Mutating an antibody Fv against UPF0235 protein HND53_08985

Target sequence: MSFYDWQDKNLLLKLHVQPRAKENSIVGIYNDNLKLKIKSPPVENKANKEIASYLAKEFSVTKSNVELISGQLNRDKKFLVKGVNVLPEWFKDLTE

Starting Fv, with VH and VL each numbered sequentially: VH: QVQLVQSGAELKKPGSSVKVSCKASGYDFTGYSMNWVKQAPGQGLEWIGRIYPKLNSIHYNQDFKDKATLTVDKSTNTAYMELSSLRSEDTAVYYCARGGGYGLDDWGQGTLVTVSS VL: DIQMTQSPSTLSASVGDRVTITCKASENIYSFLSWYQQKPGKAPKLLIYGASTLQTGVPSRFSGSGSGTDFTLTISSLQPDDFATYYCGQDFGTPLTFGQGTKVEVK

Folding the sequences together gives this model.
């Protein structure tokens, strides 16, 4: 199973989130999800906002173009990144 | 400021090998891929492959899989490409180029490899 | 592999002309197309990435447009420094592939 799905110009990402990390980073693939370490504690609103900001920076989109789709209270989350026109090196590396 | 400085031109005989270096400075070496591109005389650009040091991964153009070997030395921020079993059609300028999600945004000056008997 | 086809192969133009170069991908590459400029004896230089985003330091007379399979590089008013060969390249699929190039030369 792939951690991503293209929906026209939008990219759906399936994440496995590890909170309380020293820094935000993409670690690799875990159980067919993109494993993301985040600094935020596992307080749902903070973690979800920090993930959205991180993804917005990585894909060079505004934060309003990053939308939580599912998994508000779950470590396994889905985010939609809208209007993607650059791909981070880790994305290209993991999807080859 | 990003700099990629390649090793100098090489004149090689058929059947030998060559190792081209690309020393990087001015950025976080492990956070970007290092790509290699061939340009034969009077020809266009052909991607050889890339190495992504952060994940220790290497991807080759199938056409170069048995020709090129890509490595890095993280301690010196240097990428290497070795070409084996050189033939006359391997005569080209070889470029290293950084990839960071924004195309190939910084290029080395190129290394001419000439293969002649 | 994704094939990139540029047109024209050669273009004769004068300083001040509007220059248009096209690039067609053999399959959908969304917006993951870059444009490069190369002068004789020099490495290629990135001009545009993401189909339409200007690389830092590139003059605003350069612009890019398109998505999907059809892309265009435009130089609004050609300058002496712009006589060069231009390549499109895609980094959506592996291997990365380039168009065959368009040489822009003095009329």
């Amino acid at each position: 199973m792939s951690f991503y799905d293209w929906q026209d110009k939008n990219l759906l990402l399936k994440l496995h989130v590890q909170p309380r990390a020293k820094e935000n980073s993409i670690v690799g693939i875990y159980n067919d999800n993109l494993k993301l370490k985040i600094k935020s504690p596992p307080v749902e609103n903070k973690a979800n906002k920090e993930i959205a900001s991180y993804l917005a920076k990585e894909f060079s989109v505004t934060k309003s173009n990053v939308e939580l789709i599912s998994g508000q209270l779950n470590r396994d989350k889905k985010f939609l990144v809208k209007g993607v026109n650059v791909l981070p090196e880790w994305f290209k590396d993991l999807t080859e | 400021q990003v700099q990629l400085v390649q090793s100098g031109a090489e004149l090689k005989k058929p059947g030998s090998s060559v190792k081209v270096s690309c020393k990087a400075s001015g950025y976080d070496f492990t956070g970007y891929s290092m790509n290699w591109v061939k340009q034969a005389p009077g020809q266009g650009l052909e991607w050889i492959g890339r190495i992504y040091p952060k994940l220790n991964s290497i991807h080759y153009n199938q056409d170069f899989k048995d020709k090129a070997t890509l490595t890095v030395d993280k301690s010196t921020n240097t990428a290497y490409m070795e070409l084996s079993s050189l033939r006359s059609e391997d005569t080209a300028v070889y470029y290293c180029a950084r990839g960071g999600g924004y195309g190939l945004d910084d290029w080395g000056q190129g290394t001419l490899v000439t293969v002649s008997s | 592999d994704i094939q990139m086809t540029q047109s024209p192969s050669t273009l004769s133009a004068s300083v001040g002309d509007r220059v248009t170069i096209t690039c067609k991908a053999s399959e959908n590459i969304y917006s993951f197309l870059s444009w490069y400029q190369q002068k004789p004896g020099k490495a290629p230089k990135l001009l545009i990435y993401g189909a339409s985003t200007l690389q830092t330091g590139v003059p605003s007379r350069f612009s890019g447009s398109g998505s999907g399979t059809d892309f265009t590089l435009t130089i609004s008013s050609l300058q002496p420094d712009d006589f060069a060969t231009y390549y499109c390249g895609q980094d959506f699929g592996t291997p990365l592939t380039f168009g065959q190039g368009t040489k822009v030369e003095v009329k």

Every structure and binding change here was predicted by computer, and none was measured.

1. According to the structural model, VH His59 to Asn decreased binding. In CDR-H2, the histidine had hydrogen-bonded to the target's Asp93 and Glu96. The mutant could not be placed reliably, so I can only infer that the smaller amide lacked the ring's reach or fit. The starting Fv remained the working design.

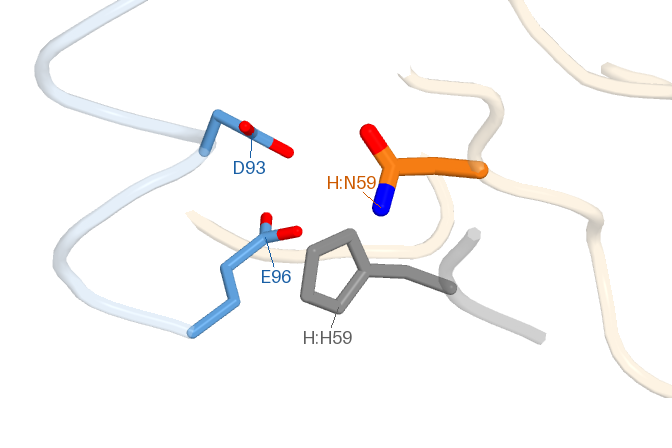
VH His59 to Asn beside target Asp93 and Glu96, with the old side chain gray, the new one orange and target residues blue. Here and below, any dashes link polar atoms that lie close in one sampled model; the text counts only contacts that most of the models share.

2. With VH Gly101 to Lys and VH Asp105 to Ala, both in CDR-H3, the modelled complex seemed much more tightly bound. Gly101 had offered a backbone hydrogen bond to the target's Glu89. The long lysine instead lay against target Val86 and Pro88, hydrogen-bonding to Ser60 and the backbone of Lys57 and Glu58. VH position 105 had no lasting contact either way, which points to the lysine, although neither mutation was tested alone. This became the working design.

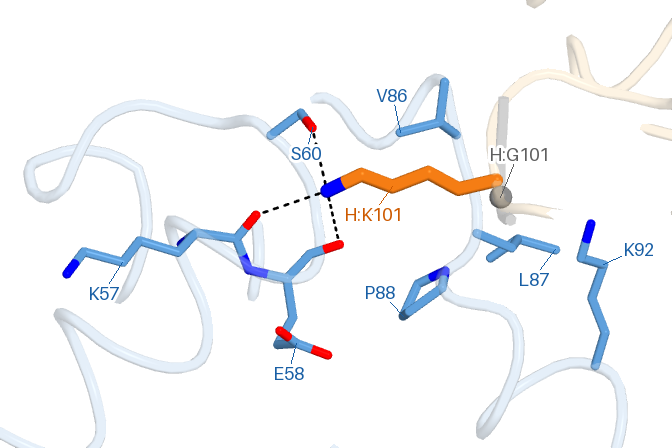
VH Gly101 to Lys among target Lys57, Glu58, Ser60, Val86 and Pro88.

3. The variant with VH Tyr52 to His and VL Gly50 to Leu showed sharply reduced predicted binding. In CDR-H2, the smaller histidine kept the tyrosine's contact with target Glu89 but lost Asp93. The CDR-L2 leucine reached target Val86, while VL Phe32 and Phe92 both came away from target Trp6. Lost aromatic packing may explain the drop, but either mutation could have been responsible. Both were discarded.

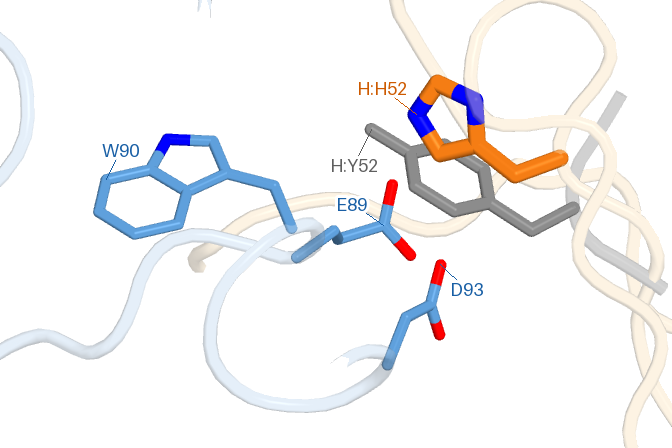
VH Tyr52 to His near target Glu89, Trp90 and Asp93.

4. In the model, VH His59 to Tyr together with VL Gly50 to Tyr decreased binding greatly. No dependable complex emerged, leaving no new contacts to inspect. The pair replaced the histidine that bonded to target Asp93 and Glu96 and added bulk where glycine had just grazed target Asn85. Each position had now featured in two setbacks, and both stayed as they were.

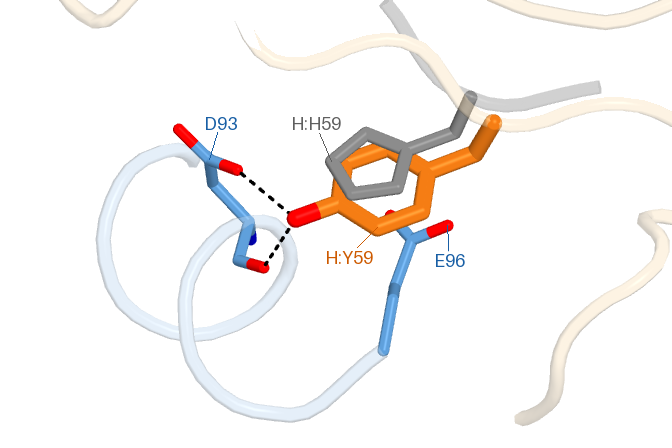
VH His59 to Tyr beside target Asp93 and Glu96.

5. With VL Tyr30 to Phe, the predicted complex seemed about as tightly bound. Either ring at this CDR-L1 position rested against the target's Trp6 and Asp8, suggesting that the hydroxyl added little. The working design kept its tyrosine.

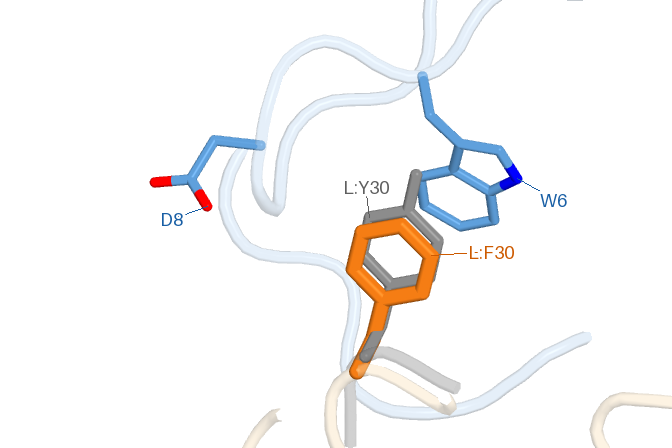
VL Tyr30 to Phe against target Trp6 and Asp8.

6. The design with VH Gly99 to Phe and VH Lys101 to Tyr showed far weaker predicted binding. Gly99 had only brushed the target's Glu89, whereas Lys101 had bonded to its Lys57, Glu58 and Ser60. Two large rings may have crowded CDR-H3, but the model found no trustworthy arrangement to confirm that. Neither was kept.

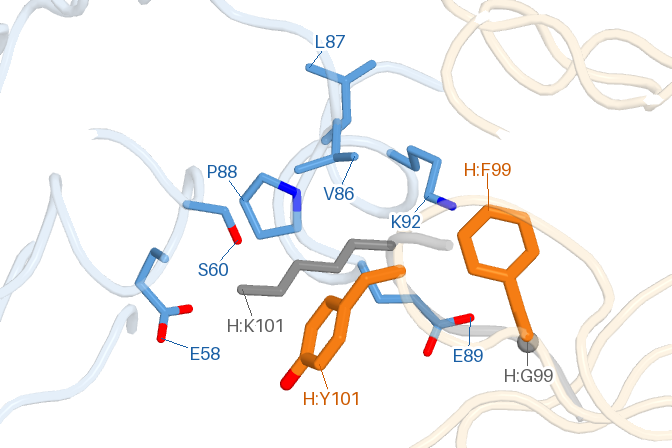
VH Lys101 to Tyr and VH Gly99 to Phe, overlaid on the earlier design's pose, near target Glu58, Ser60, Val86 and Glu89.

7. According to the model, VH Leu55 to Ile plus VH Ser57 to Tyr decreased binding. Leu55 had nestled against the target's Trp90, Asp93 and Leu94, but isoleucine, which branches closer to the backbone, held none of them. Tyr57 merely skimmed target Asp93, where serine had made a hydrogen bond. New salt bridges from VH Arg50 to target Glu89 and Asp93 evidently did not cover these CDR-H2 losses, and the pair was dropped.

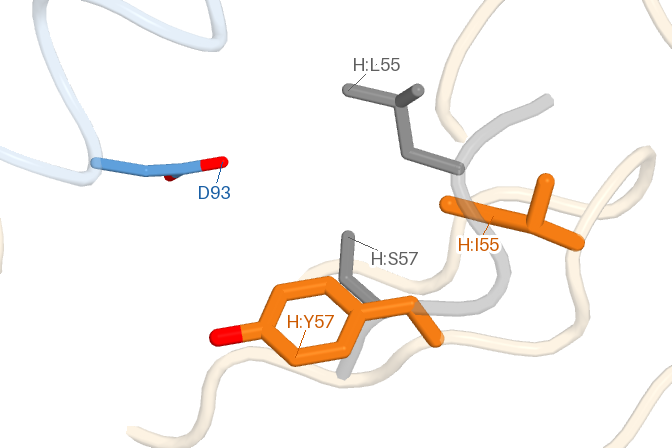
VH Leu55 to Ile and VH Ser57 to Tyr near target Asp93, with the old binder overlaid on the new pose.

8. With VH Gly100 to Ser, the modelled complex seemed more tightly bound. This CDR-H3 position kept its backbone hydrogen bond to target Lys92 but lost the one to Glu89, and VH Tyr102 lost its bond to target Ser60. The contacts therefore did not explain the gain. Perhaps a small side chain steadied a glycine-rich loop. Ser100 joined the working design.

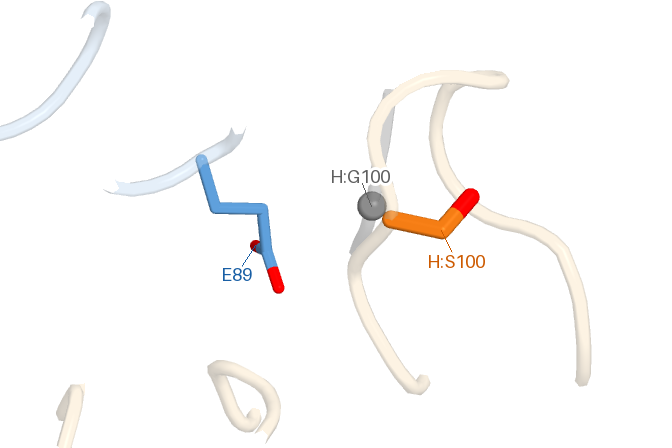
VH Gly100 to Ser near target Glu89.

9. The VH Gly99 to Asp variant showed greatly reduced predicted binding. Aspartate formed a salt bridge with the target's Lys92, but also pressed a negative charge against its Glu89, which glycine had scarcely touched. VH Tyr52 and Leu55 both lost target Trp90. Repulsion and crowding probably outweighed the new ion pair, and glycine stayed.

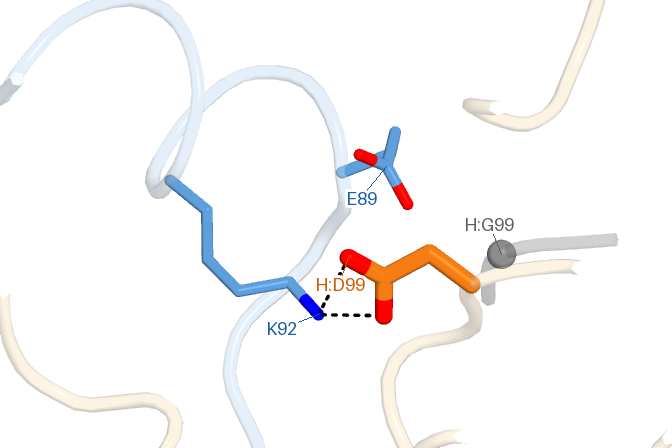
VH Gly99 to Asp with target Glu89 and Lys92.

10. By the model's estimate, VH Leu55 to Ile with VH Ser100 to Tyr decreased binding sharply. Isoleucine again gave up the leucine's hydrophobic patch, now including target Val27 as well as Trp90 and Leu94, and kept only a faint contact with Asp93. Tyr100 retained the backbone bond to target Lys92 without adding anything. The repeated loss made isoleucine a suspect, though the tyrosine's bulk could also have hurt. Neither was carried forward.

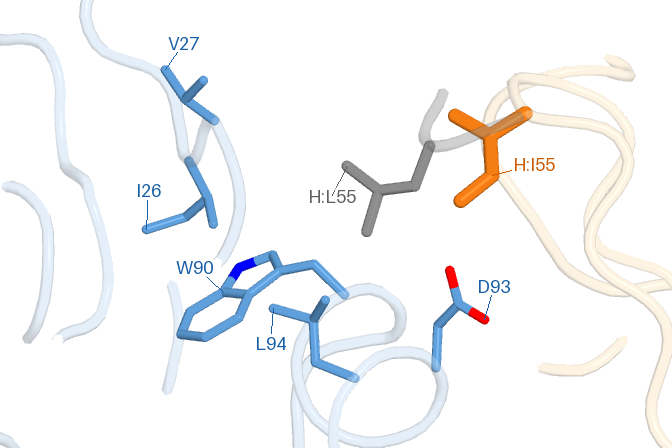
VH Leu55 to Ile by target Val27, Trp90, Asp93 and Leu94.

11. With VL Thr94 to Lys, the computed complex seemed just about as tightly bound. The CDR-L3 threonine had by now only a glancing contact with target Glu96. Lysine hydrogen-bonded to the backbone of target Lys92 and Thr95 and made a main-chain bond with Glu96, but VH His59 lost its hold on that glutamate. The trade apparently came out even, and the working design was unchanged.

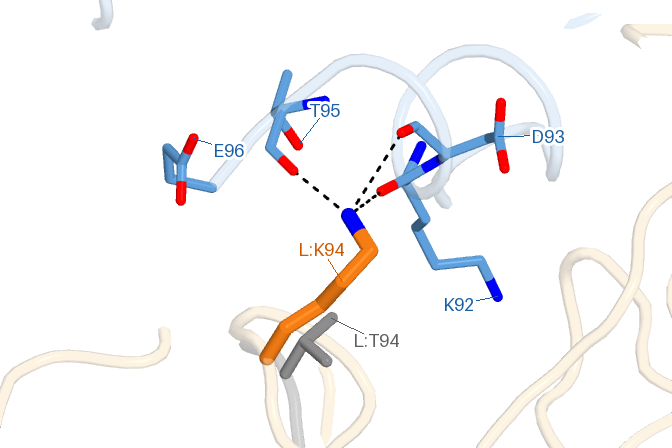
VL Thr94 to Lys near target Lys92, Thr95 and Glu96.

12. The variant with VH Tyr32 to Trp and VH Gly99 to Ala showed much weaker predicted binding. The CDR-H1 tryptophan made fuller contact with target Glu89, while alanine stayed at its fringe. However, VH Leu55 lost target Trp90 and Asp93, and VL Ser31 lost its hydrogen bond to target Asn85. Even a methyl at VH 99 may have disturbed the loop, although tryptophan could share the blame. Both were set aside.

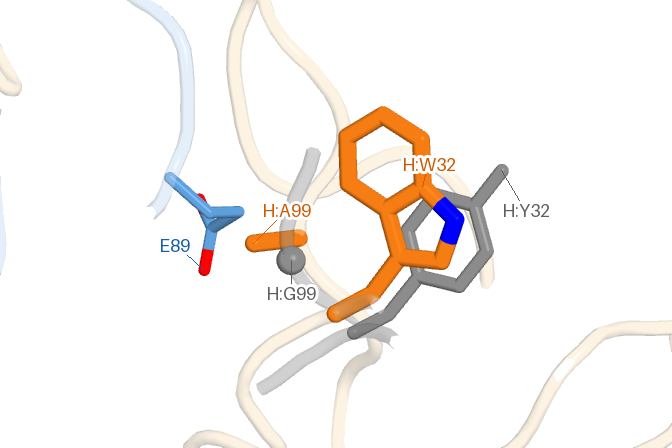
VH Tyr32 to Trp and VH Gly99 to Ala around target Glu89.

13. According to the structural model, VL Phe32 to Ile combined with VL Thr94 to Lys increased binding. In CDR-L1, isoleucine kept the target's Asn85, Val86 and Leu87 while giving up Trp6 and Val84. Lys94 again bonded to the backbone of target Lys92 and Thr95, and VH His59 again lost target Glu96. Since the lysine alone had been neutral, the gain probably came from isoleucine or the pairing. A compact aliphatic group may suit this spot, though the contacts showed no clear reason. Both entered the working design.

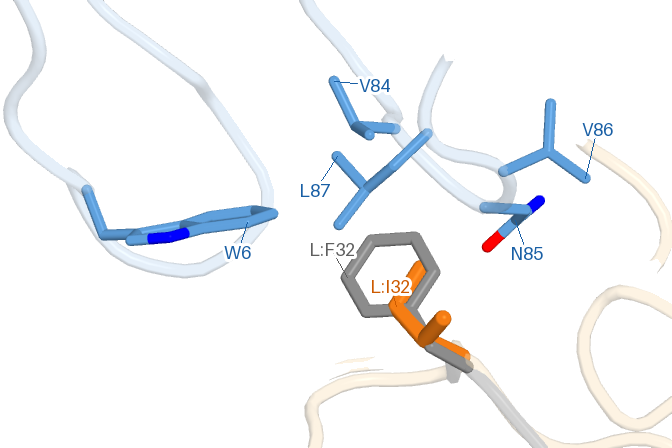
VL Phe32 to Ile among target Trp6, Val84, Asn85, Val86 and Leu87.

14. With VH Ser33 to Ala and VH Leu55 to Phe, the predicted complex seemed no tighter or looser. In CDR-H1, alanine kept the backbone bond to target Glu89 but lost the hydroxyl's bond. Phenylalanine covered the leucine's whole patch and also reached target Ile26. The effects may have cancelled, or both may have been small. The pair was not adopted.

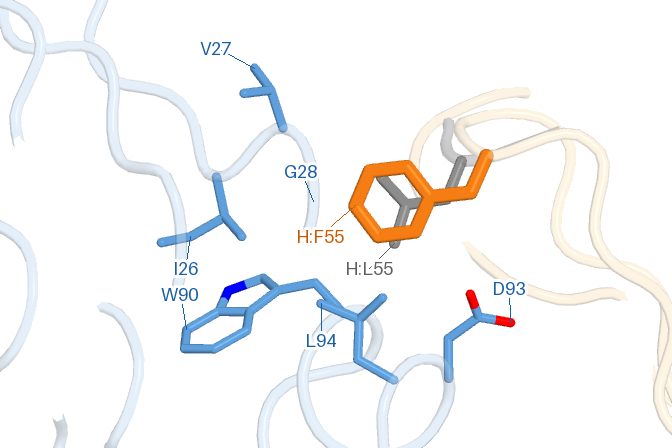
VH Leu55 to Phe against target Ile26, Val27, Trp90, Asp93 and Leu94.

15. The design with VH Tyr32 to His and VH Lys101 to Pro showed essentially unchanged predicted binding. Histidine turned a marginal contact with target Glu89 into a hydrogen bond. Proline sat against target Val86 and Pro88 but lost the lysine's hydrogen bonds. Either the histidine compensated, or nonpolar contact and loop shape mattered more at VH 101 than those bonds. The working design stood.

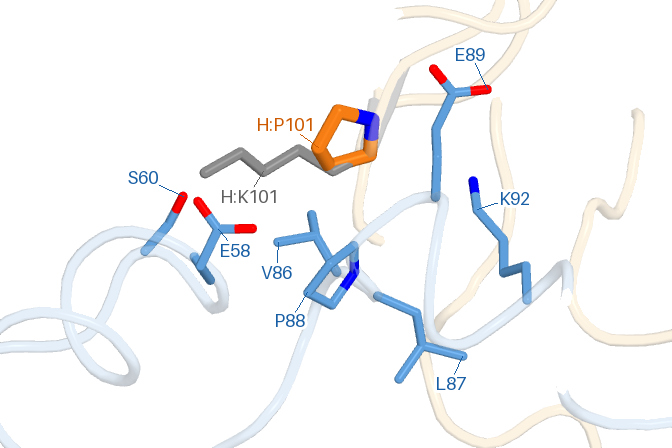
VH Lys101 to Pro near target Glu58, Ser60, Val86 and Pro88.

16. In the model, VL Ile32 to Ala with VL Phe92 to Ile left binding about the same. Alanine retained only slight contact with target Leu87, while Ile92 in CDR-L3 met that leucine instead of the target's Trp6. VL Lys94 gained contacts with target Asp93, and VH Tyr52 bonded to the backbone of target Trp90, possibly offsetting the losses. Neither mutation was kept.

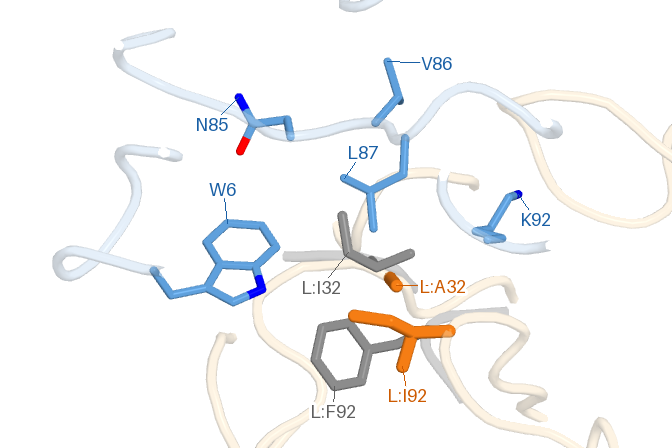
VL Phe92 to Ile and VL Ile32 to Ala near target Trp6, Asn85, Val86 and Leu87.

The best design overall was number 13, predicted to bind far better than the starting Fv. It carried VH Gly100 to Ser, Gly101 to Lys and Asp105 to Ala, plus VL Phe32 to Ile and Thr94 to Lys.

Final sequence: VH: QVQLVQSGAELKKPGSSVKVSCKASGYDFTGYSMNWVKQAPGQGLEWIGRIYPKLNSIHYNQDFKDKATLTVDKSTNTAYMELSSLRSEDTAVYYCARGSKYGLADWGQGTLVTVSS VL: DIQMTQSPSTLSASVGDRVTITCKASENIYSILSWYQQKPGKAPKLLIYGASTLQTGVPSRFSGSGSGTDFTLTISSLQPDDFATYYCGQDFGKPLTFGQGTKVEVK

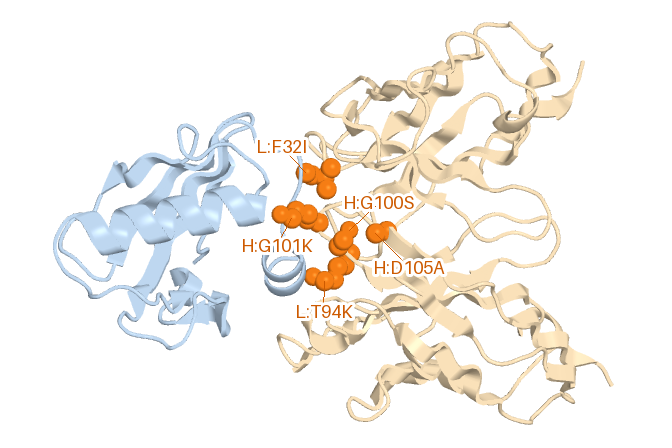
The whole final complex, with the target pale blue, the binder pale orange and side chains that differ from the start as orange spheres.

Along the target's Glu89 to Leu94 stretch, the predictions favored Tyr at VH 52, Leu or Phe at VH 55, and Ser57 and His59 in VH as hydrogen-bond partners for Asp93. In CDR-H3 they favored Gly at 99, Ser at 100 and a side chain at 101 that reached target Val86, such as Lys or possibly Pro.

In VL, they favored an aromatic ring at 30 against target Trp6, and Ile at 32 against target Asn85 to Leu87, accompanied by Lys at 94. VL Asp91, never varied, supplied a salt bridge to target Lys92.

The predictions argued against Asp at VH 99 and Asn at VH 59. Less certainly, since these came in pairs, they disfavored other side chains at VH 99, Ile at VH 55, Tyr at VH 57, 59, 100 or 101, and bulk at VL 50. Extra salt bridges did not rescue the designs that lost contact with the target's Trp90.